User: The target is protein N-terminal glutamine amidohydrolase from Parasitengona: MSVTSFKALSIPNKSDCIYTDEENIWKLCEYIKNTDQLRDCYVVFISNDIQATAVFQSKNGSELNDCLVVWDYHVFLIYAPENEEPMVYDFDTRLPFPCTLREFVIRSLKSESMMRSEYHRLFRVIRGEDYLKSLSSDRSRMRTADGTWIKDPPPYPCILNKDGTNNLDDLISMDKKRCQIGEVINFETFQRLFLKSLVC

The starting binder is a nanobody: QVQLVESGGALVQPGGSLRLSCAASGFTLKYLNSRWYRQAPGKEREWVAGMNPVLGTISYEDSVKGRFTISRDDARNTVYLQMNSLKPEDTAVYYCNVPYREQYWGQGTQVTVSS

Predicted structure:
């Protein structure tokens, strides 16, 4: 029996996590859907009103600016079981997979004092069970105007839930009137909800 | 449709000036990193200048500092490179680059500095 400082998700493999962040995180939730762990998982869409979201320590970032990328949105998963350190599963980060939420906040999200208020982040937080039911994406964002793929899709079909409509843009939006799935919160509230003790 | 289109490249004499333009369509430049690169014949593409509105910084490669100025016109959705005191070693194809949903690149504009 090994003793660890945190619990990790019991993921059988990552072979189907080879496409977009939102699909990869959906697959992660699907792998654990029949376990107790799913109830403690939260899917997080990070964006802002200008769709210019700063994330550091990205695999896609340049070393010059602490591996900063600026995206329209980004998606990661938090595993936050009671009485354990919350862990982040982010397929794009240079930080470990998983890493602690505390390390992710410090190194990947950083203080909002570093950026103008237009860049301040909003977080759509969706329970893992709800995400499995609600994500419905036709992959249209991955096609150019002439119909070619920006990135060739994987051999498995699009994730289309019961209504079959594309709702990815709704999940990316931080406008509560446009989409009521999950809860849209600011960075201060996000930290308060998931980090029980902030010594800074 | 996302597109970057560079213009303004020309043949100029040493000591001359040019202004390059990079017009963006299909997305808004205002909040994104904008960069200029250049590629001389037989050489690797190299970074020249960058504008980072997230961090509020503008930076230049050492050999162009004081001669080149990057700027942006938000109303025209266009980033510029003002190039003064041009030297023969500035001869290259100049590319603009905006990393966003993916790496956006223009097709380049030729600058030739020769007597």
């Amino acid at each position: 029996m090994s003793v660890t400082s945190f619990k990790a998700l019991s993921i059988p493999n990552k072979s189907d996590c080879i496409y977009t962040d939102e699909e990869n995180i959906w697959k992660l939730c699907e792998y654990i859907k029949n376990t107790d762990q799913l109830r403690d998982c939260y899917v997080v869409f990070i964006s802002n009103d200008i769709q210019a979201t700063a994330v550091f320590q990205s695999k896609n970032g340049s070393e010059l600016n602490d591996c900063l990328v600026v995206w329209d949105y980004h998606v990661f998963l938090i595993y936050a079981p009671e009485n354990e350190e919350p862990m982040v599963y982010d397929f794009d980060t240079r930080l470990p997979f998983p890493c602690t939420l505390r390390e992710f906040v410090i190194r990947s999200l950083k203080s909002e004092s570093m950026m103008r208020s237009e860049y301040h982040r909003l977080f759509r937080v969706i329970r893992g069970e709800d995400y499995l039911k609600s994500l419905s994406s036709d992959r249209s964002r991955m096609r150019t105007a002439d119909g070619t793929w920006i990135k060739d899709p994987p051999p498995y079909p699009c994730i289309l839930n019961k209504d079959g409509t594309n709702n990815l843009d709704d999940l990316i939006s931080m406008d509560k009137k446009r989409c009521q799935i999950g809860e849209v919160i600011n960075f201060e509230t996000f930290q308060r909800l998931f980090l029980k003790s902030l010594v800074c | 449709q996302v597109q970057l289109v560079e213009s303004g490249g020309a043949l100029v004499q040493p000591g001359g000036s040019l202004r390059l333009s990079c017009a963006a369509s299909g997305f808004t430049l205002k909040y994104l990193n904008s960069r200029w690169y250049r590629q001389a014949p037989g050489k690797e593409r190299e970074w020249v200048a960058g504008m980072n509105p997230v961090l509020g910084t503008i930076s230049y490669e050492d050999s162009v500092k004081g001669r080149f100025t990057i700027s942006r016109d938000d109303a025209r959705n266009t980033v510029y490179l003002q190039m003064n005191s041009l030297k023969p070693e500035d001869t290259a194809v100049y590319y603009c680059n905006v990393p966003y949903r993916e790496q956006y690149w223009g097709q380049g504009t030729q600058v030739t500095v020769s007597s």

What is the site like?

Model: It is mostly target loops, plus strand residues such as Val70 and Trp71 and the helical Tyr119. All structures and effects here are computed predictions, unconfirmed by experiment. Numbering is sequential, without an antibody scheme. Swapped residues are always the binder's, and those they touch are the target's. Each round is compared with the parent sequence, the best design so far.

User: What about threonine in place of Glu102, in CDR3?

Model: Glu102 only grazes Ile150. The swap is inferior by the score. Threonine just brushes Trp71, and such faint contacts leave the decline unexplained.

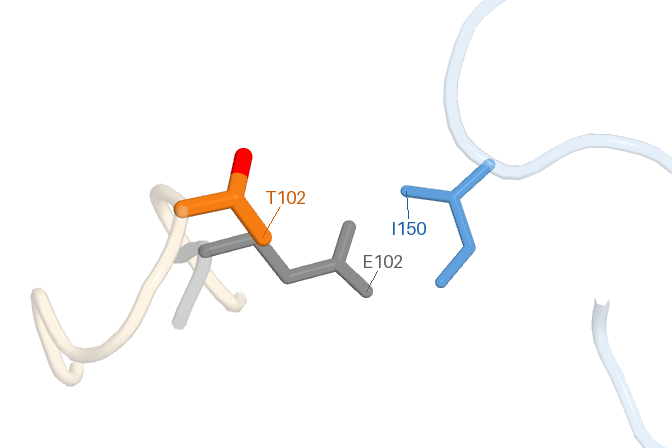
Thr102 (orange) replaces Glu102 (gray) near the target's Ile150 (blue). In every panel, a dashed line is a polar contact in that particular model; the text goes by what most predictions agree on, which may be fewer bonds.

User: In CDR2, arginine in place of Asn52, leucine in place of Pro53 and phenylalanine in place of Val54?

Model: Asn52 skims Asn65 and Leu68, Pro53 skims Arg116 and Tyr119, and Val54 rests on Ala54, Leu68 and Tyr119. By the score, this trio is far inferior. No reliable pose emerges, and no single swap can be blamed.

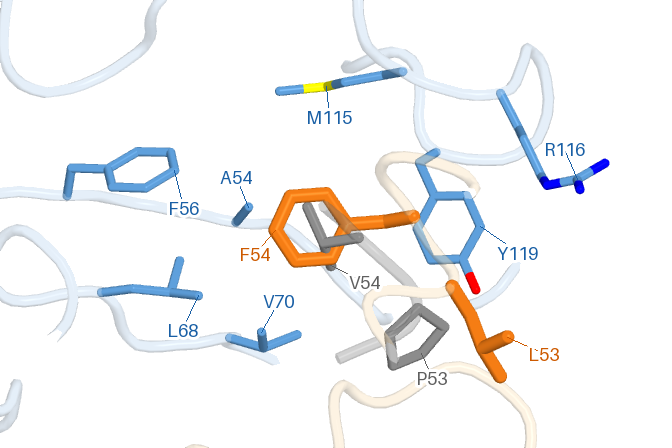
Phe54 and Leu53 with target residues including Leu68, Arg116 and Tyr119.

User: Valine in place of Tyr31, methionine in place of Val54 and glutamine in place of Arg101?

Model: Tyr31, in CDR1, lies against Ile50, Glu118 and Tyr119, with a backbone hydrogen bond to Tyr119. Val54 also meets Tyr119, and Arg101 forms a salt bridge with Asp72. The combination is far inferior by the score. Its placement is uncertain; losing an aromatic ring and a charge pair together may be too much.

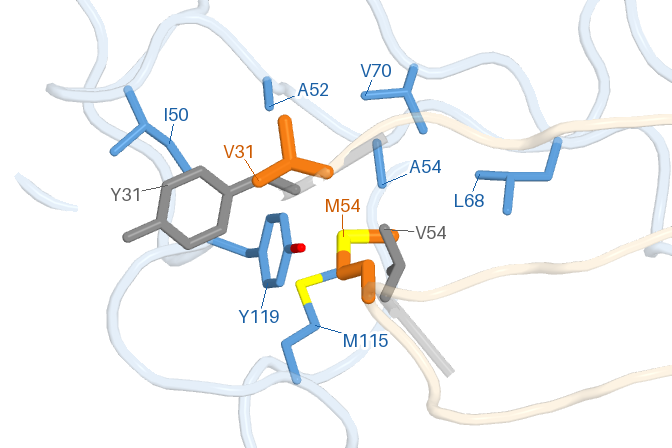
Met54 and Val31 near the target's Ile50, Leu68 and Tyr119.

User: Just alanine in place of Val54?

Model: Valine covers Ala54, Leu68 and Tyr119. The score rates alanine inferior. It keeps Tyr119 and makes a backbone hydrogen bond with Arg116, but a methyl group probably underfills this hydrophobic patch, despite new CDR3 contacts.

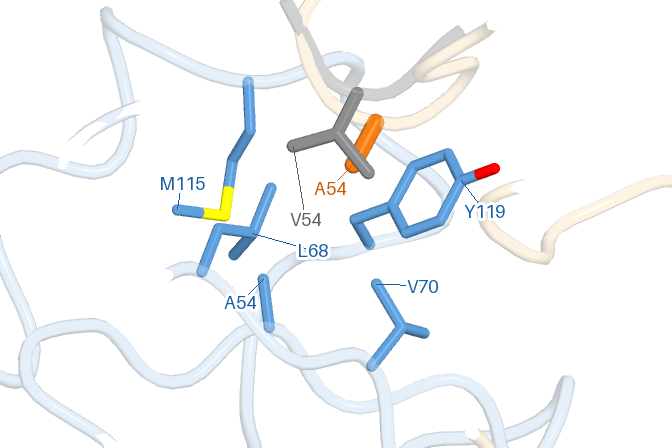
Alanine replacing Val54 beside the target's Ala54, Leu68 and Tyr119.

User: Aspartate in place of Leu32, with isoleucine in place of both Pro99 and Glu102?

Model: Leu32 sits on Val70, while Pro99 grazes Val70 and Glu102 grazes Ile150. This set is far inferior by the score, and the model cannot place it confidently. A charge against nonpolar Val70 is one possible cause.

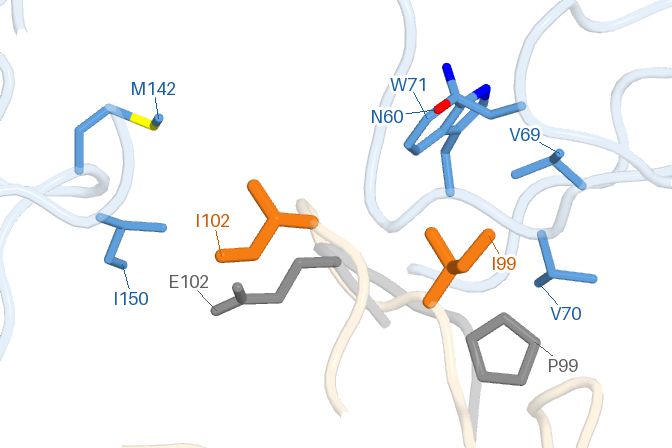
Ile99 and Ile102 near the target's Val69, Val70 and Ile150.

User: Phenylalanine in place of both Tyr31 and Val54, and methionine in place of Asn33?

Model: Tyr31 and Val54 share Tyr119, and Asn33 lightly touches Leu68 and Val70. The score is essentially unchanged, so the parent sequence stays. Phe31 keeps tyrosine's contacts, Met33 meets Val70, and Phe54 also reaches Phe56, Val70 and Met115. Position 54 apparently has room for a ring, although the added contacts bring no net gain.

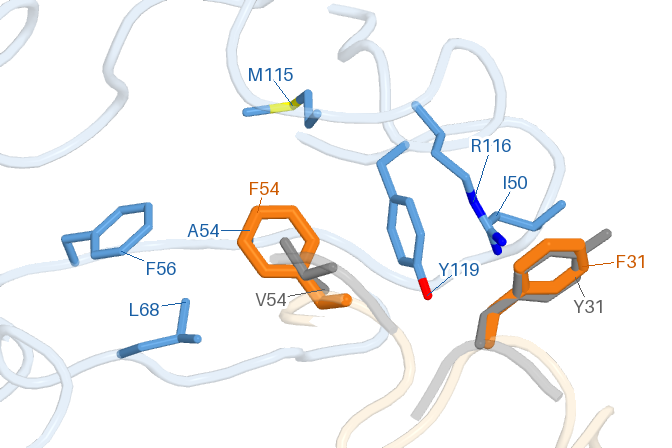
Phe54 and Phe31 with the target's Ile50, Phe56, Met115 and Tyr119.

User: Leucine in place of Glu102?

Model: The glutamate is barely in reach of Ile150. Leucine proves inferior by the score, even though it settles against Ile150. Since threonine also loses ground, the negative charge may help.

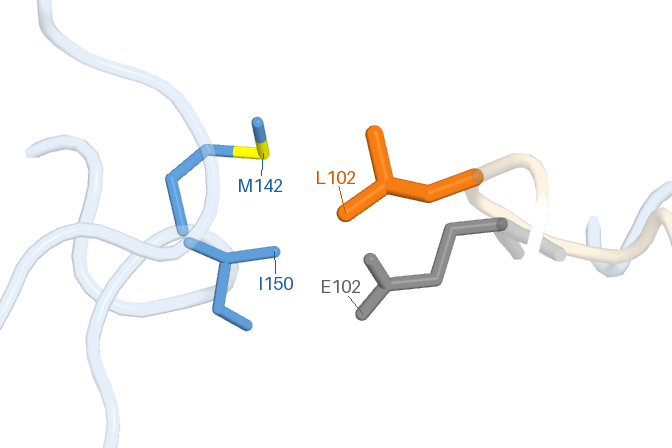
Leu102 near the target's Met142 and Ile150.

User: Lysine in place of Tyr100, in CDR3?

Model: Tyr100 lies against Gln51, Trp71 and Asp72 and hydrogen-bonds to the Gln51 backbone. By the score, lysine is far inferior. Of those partners it keeps only Asp72, suggesting that a flexible, charged chain substitutes poorly for the ring.

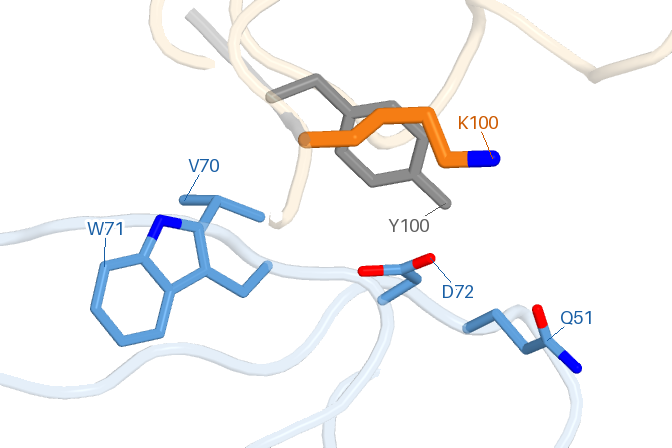
Lys100 with the target's Gln51, Trp71 and Asp72.

User: And phenylalanine in place of Tyr100?

Model: That removes only the hydroxyl from the residue bonded to Gln51. The result is far inferior by the score. Phe100 keeps just Asp72, so in this parent sequence the hydroxyl may hold the ring in position.

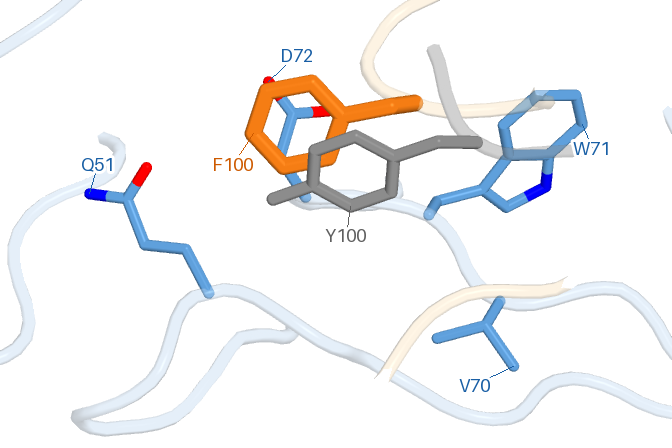
Phe100 beside the target's Gln51, Val70, Trp71 and Asp72.

User: Valine in place of Pro99?

Model: Pro99 hardly touches Val70. Valine is superior by the score and enters the parent sequence. It nestles against Val69, the binder's Tyr100 gains Val70, and its Arg101 forms backbone hydrogen bonds with Asn60 and Val70. Removing proline's constraint probably lets CDR3 align with the target strand.

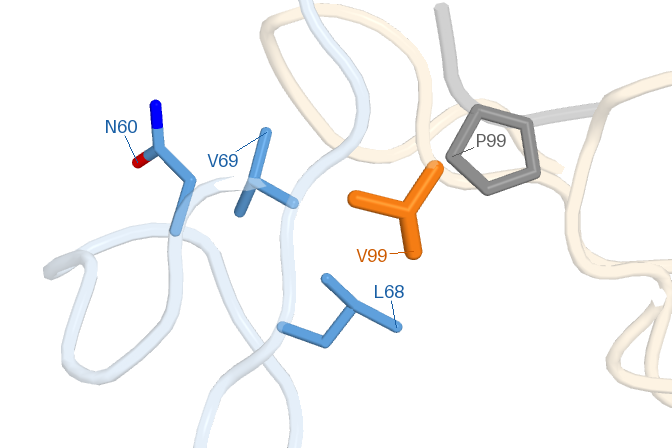
Val99 near the target's Asn60, Leu68 and Val69.

User: With Val99 present, what about phenylalanine in place of Tyr100?

Model: Tyr100 now contacts Val70, Trp71 and Asp72, still bonding to the Gln51 backbone. This time the swap is superior by the score and is carried forward. Phe100 loses the bond but retains the other three partners. The reseated loop may make the hydroxyl dispensable, so a swap's value can depend on its neighbors.

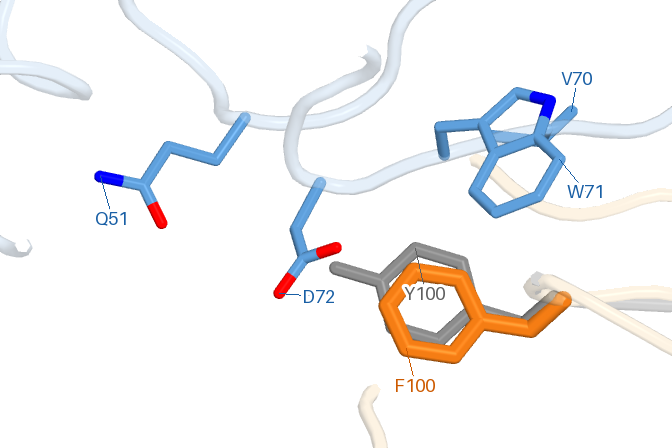
Phe100 replacing tyrosine, with the target's Val70, Trp71 and Asp72.

User: Arginine in place of Phe100?

Model: The ring spans Val70, Trp71 and Asp72. Arginine comes out far inferior by the score. It gains a salt bridge with Asp72 and a backbone hydrogen bond to Trp71, but gives up nonpolar packing and approaches the like-charged Arg141. The binder's Arg35 also loses Ser62 and Leu64. As with lysine, a cation seems ill suited here.

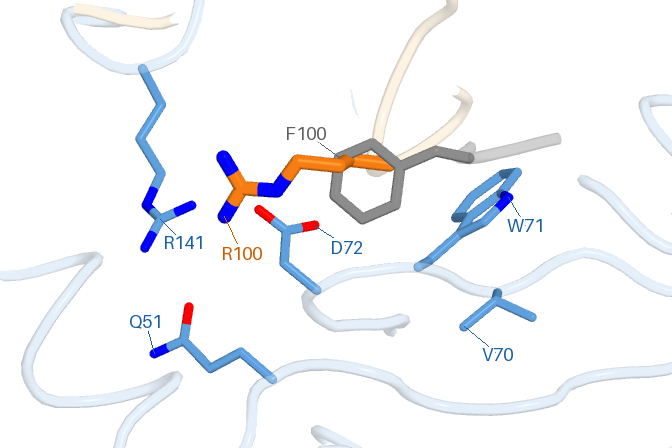
Arg100 with the target's Trp71, Asp72 and Arg141.

User: Aspartate in place of Asn52?

Model: Asn52 only brushes Asn65 and Leu68. The score stays about level, and the swap is not kept. Aspartate hydrogen-bonds to Asn65, perhaps gaining no more than it costs to shed water.

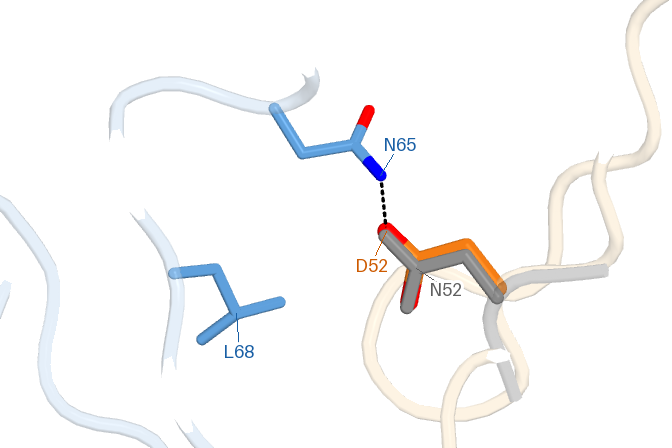
Asp52 near the target's Asn65 and Leu68.

User: Serine in place of Asn52?

Model: The same light contacts are at stake. Again the score hardly moves, and asparagine stays. Serine has no lasting partner, suggesting that Asn52 contributes little.

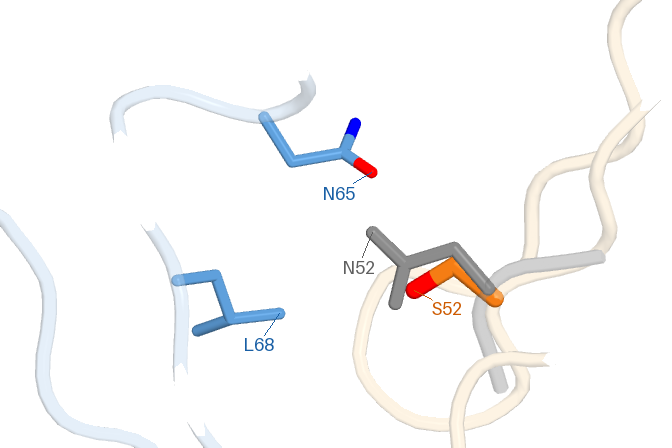
Ser52 alongside the target's Asn65 and Leu68.

User: Tryptophan in place of Leu55, histidine in place of Arg101 and serine in place of Gln103?

Model: Leu55 now leans on Met114. Arg101 has its two backbone bonds, lies against Trp71 and pairs with Asp72, while Gln103 bonds to the Asn60 backbone. The score ranks this variant far inferior. It has no dependable pose; losing the salt bridge is a plausible but unisolated cause.

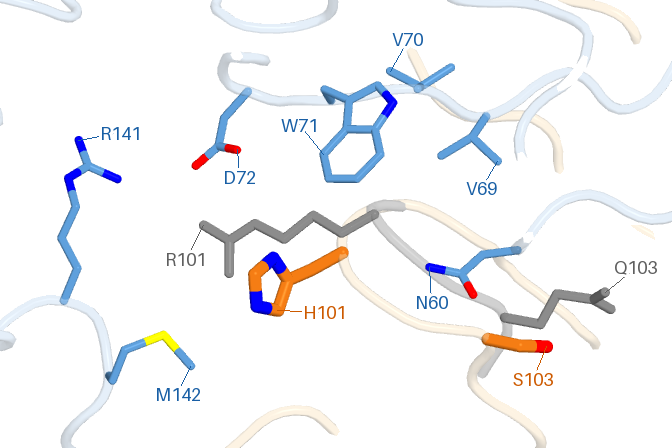
His101 and Ser103, overlaid on the earlier design's pose, near the target's Asn60, Trp71 and Asp72.

User: Valine in place of Asn33, leucine in place of Asn52 and phenylalanine in place of Leu55?

Model: Both asparagines skim Asn65 and Leu68, and Leu55 touches Met114. Together the swaps are superior by the score, and all three join the parent sequence. Val33 makes only light contact, Leu52 rests on Asn65, and Phe55 lies among Phe56, Met114 and Met115. Fuller hydrophobic packing may explain the gain, though no swap can be credited alone.

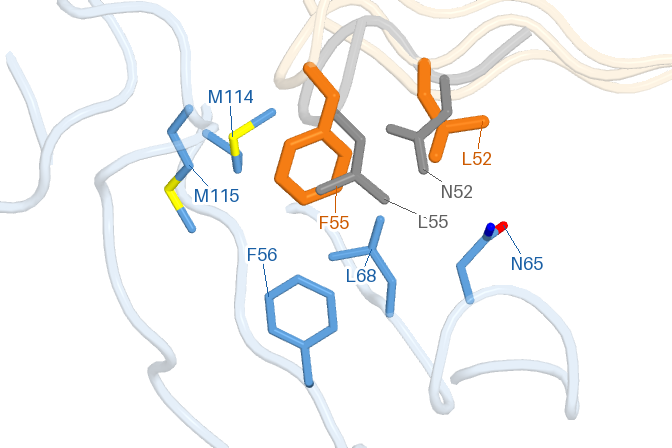
Phe55 and Leu52 with the target's Phe56, Asn65, Met114 and Met115.

User: Tryptophan in place of Arg101?

Model: Arg101 engages Asn60, Val70, Trp71 and Asp72, close to Arg141. Tryptophan is far inferior by the score. It contacts Trp71 and Met142 and keeps the Asn60 bond, but the salt bridge and Val70 bond vanish and the pose shifts. Arginine probably anchors the loop despite the nearby positive charge.

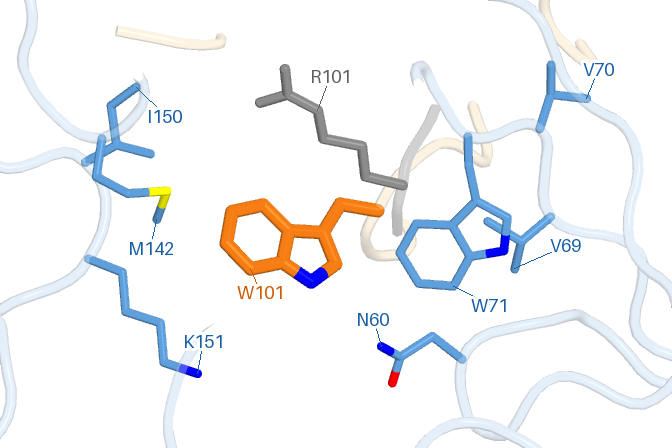
Trp101 near the target's Asn60, Val70, Trp71 and Met142.

User: Methionine in place of Leu32?

Model: Leu32 rests on Val70. The two designs are about even by the score, so leucine remains. Methionine covers Val70 too, suggesting that either nonpolar chain serves, although the binder's Tyr31 loses its bond to Tyr119.

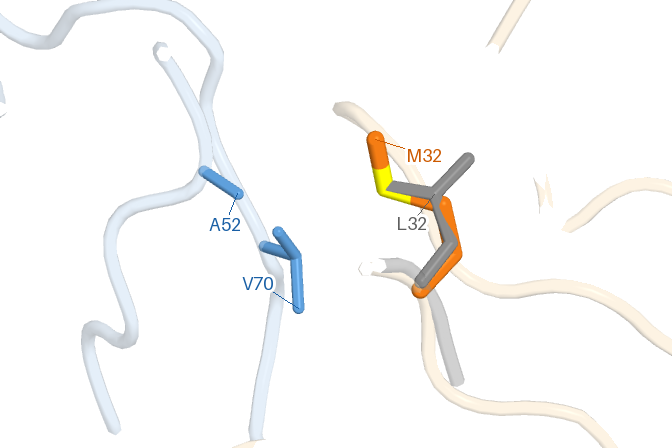
Met32 beside the target's Ala52 and Val70.

User: Which design is best overall?

Model: The one with Val33, Leu52, Phe55, Val99 and Phe100. It is far superior to the start by the score, with a confidently predicted interface: QVQLVESGGALVQPGGSLRLSCAASGFTLKYLVSRWYRQAPGKEREWVAGMLPVFGTISYEDSVKGRFTISRDDARNTVYLQMNSLKPEDTAVYYCNVVFREQYWGQGTQVTVSS

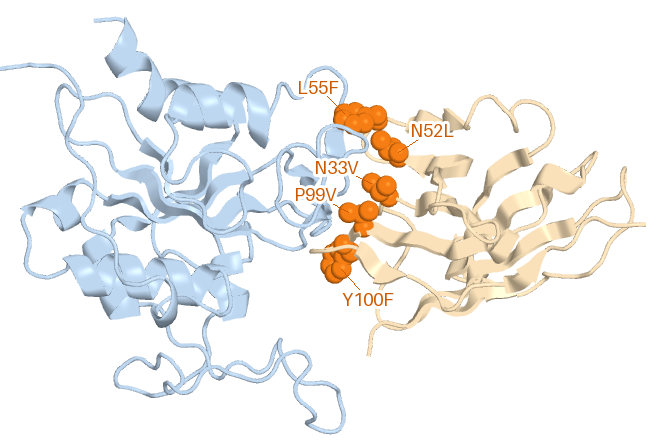
The whole final complex, with the target pale blue, the binder pale orange and the changed side chains as orange spheres.

User: What does this target want from a binder?

Model: The predictions favor a CDR3 that follows the target strand: valine at 99 against Val69, an aromatic ring at 100, and arginine at 101, bonding through its backbone to Asn60 and Val70 and pairing with Asp72. Phenylalanine beats tyrosine at 100 only with Val99 present.

They also favor nonpolar contacts from the other loops: a ring at 31 by Ile50 and Tyr119, leucine or methionine at 32 on Val70, more bulk than alanine at 54, and, as a group, Val33, Leu52 and Phe55, the last against Phe56, Met114 and Met115. The binder's Arg35 adds hydrogen bonds to Ser62 and Asn65, and its framework Trp47 covers Leu64, though neither is varied.

The predictions argue against a positive charge at 100, giving up arginine at 101, and trading Glu102 for threonine or leucine.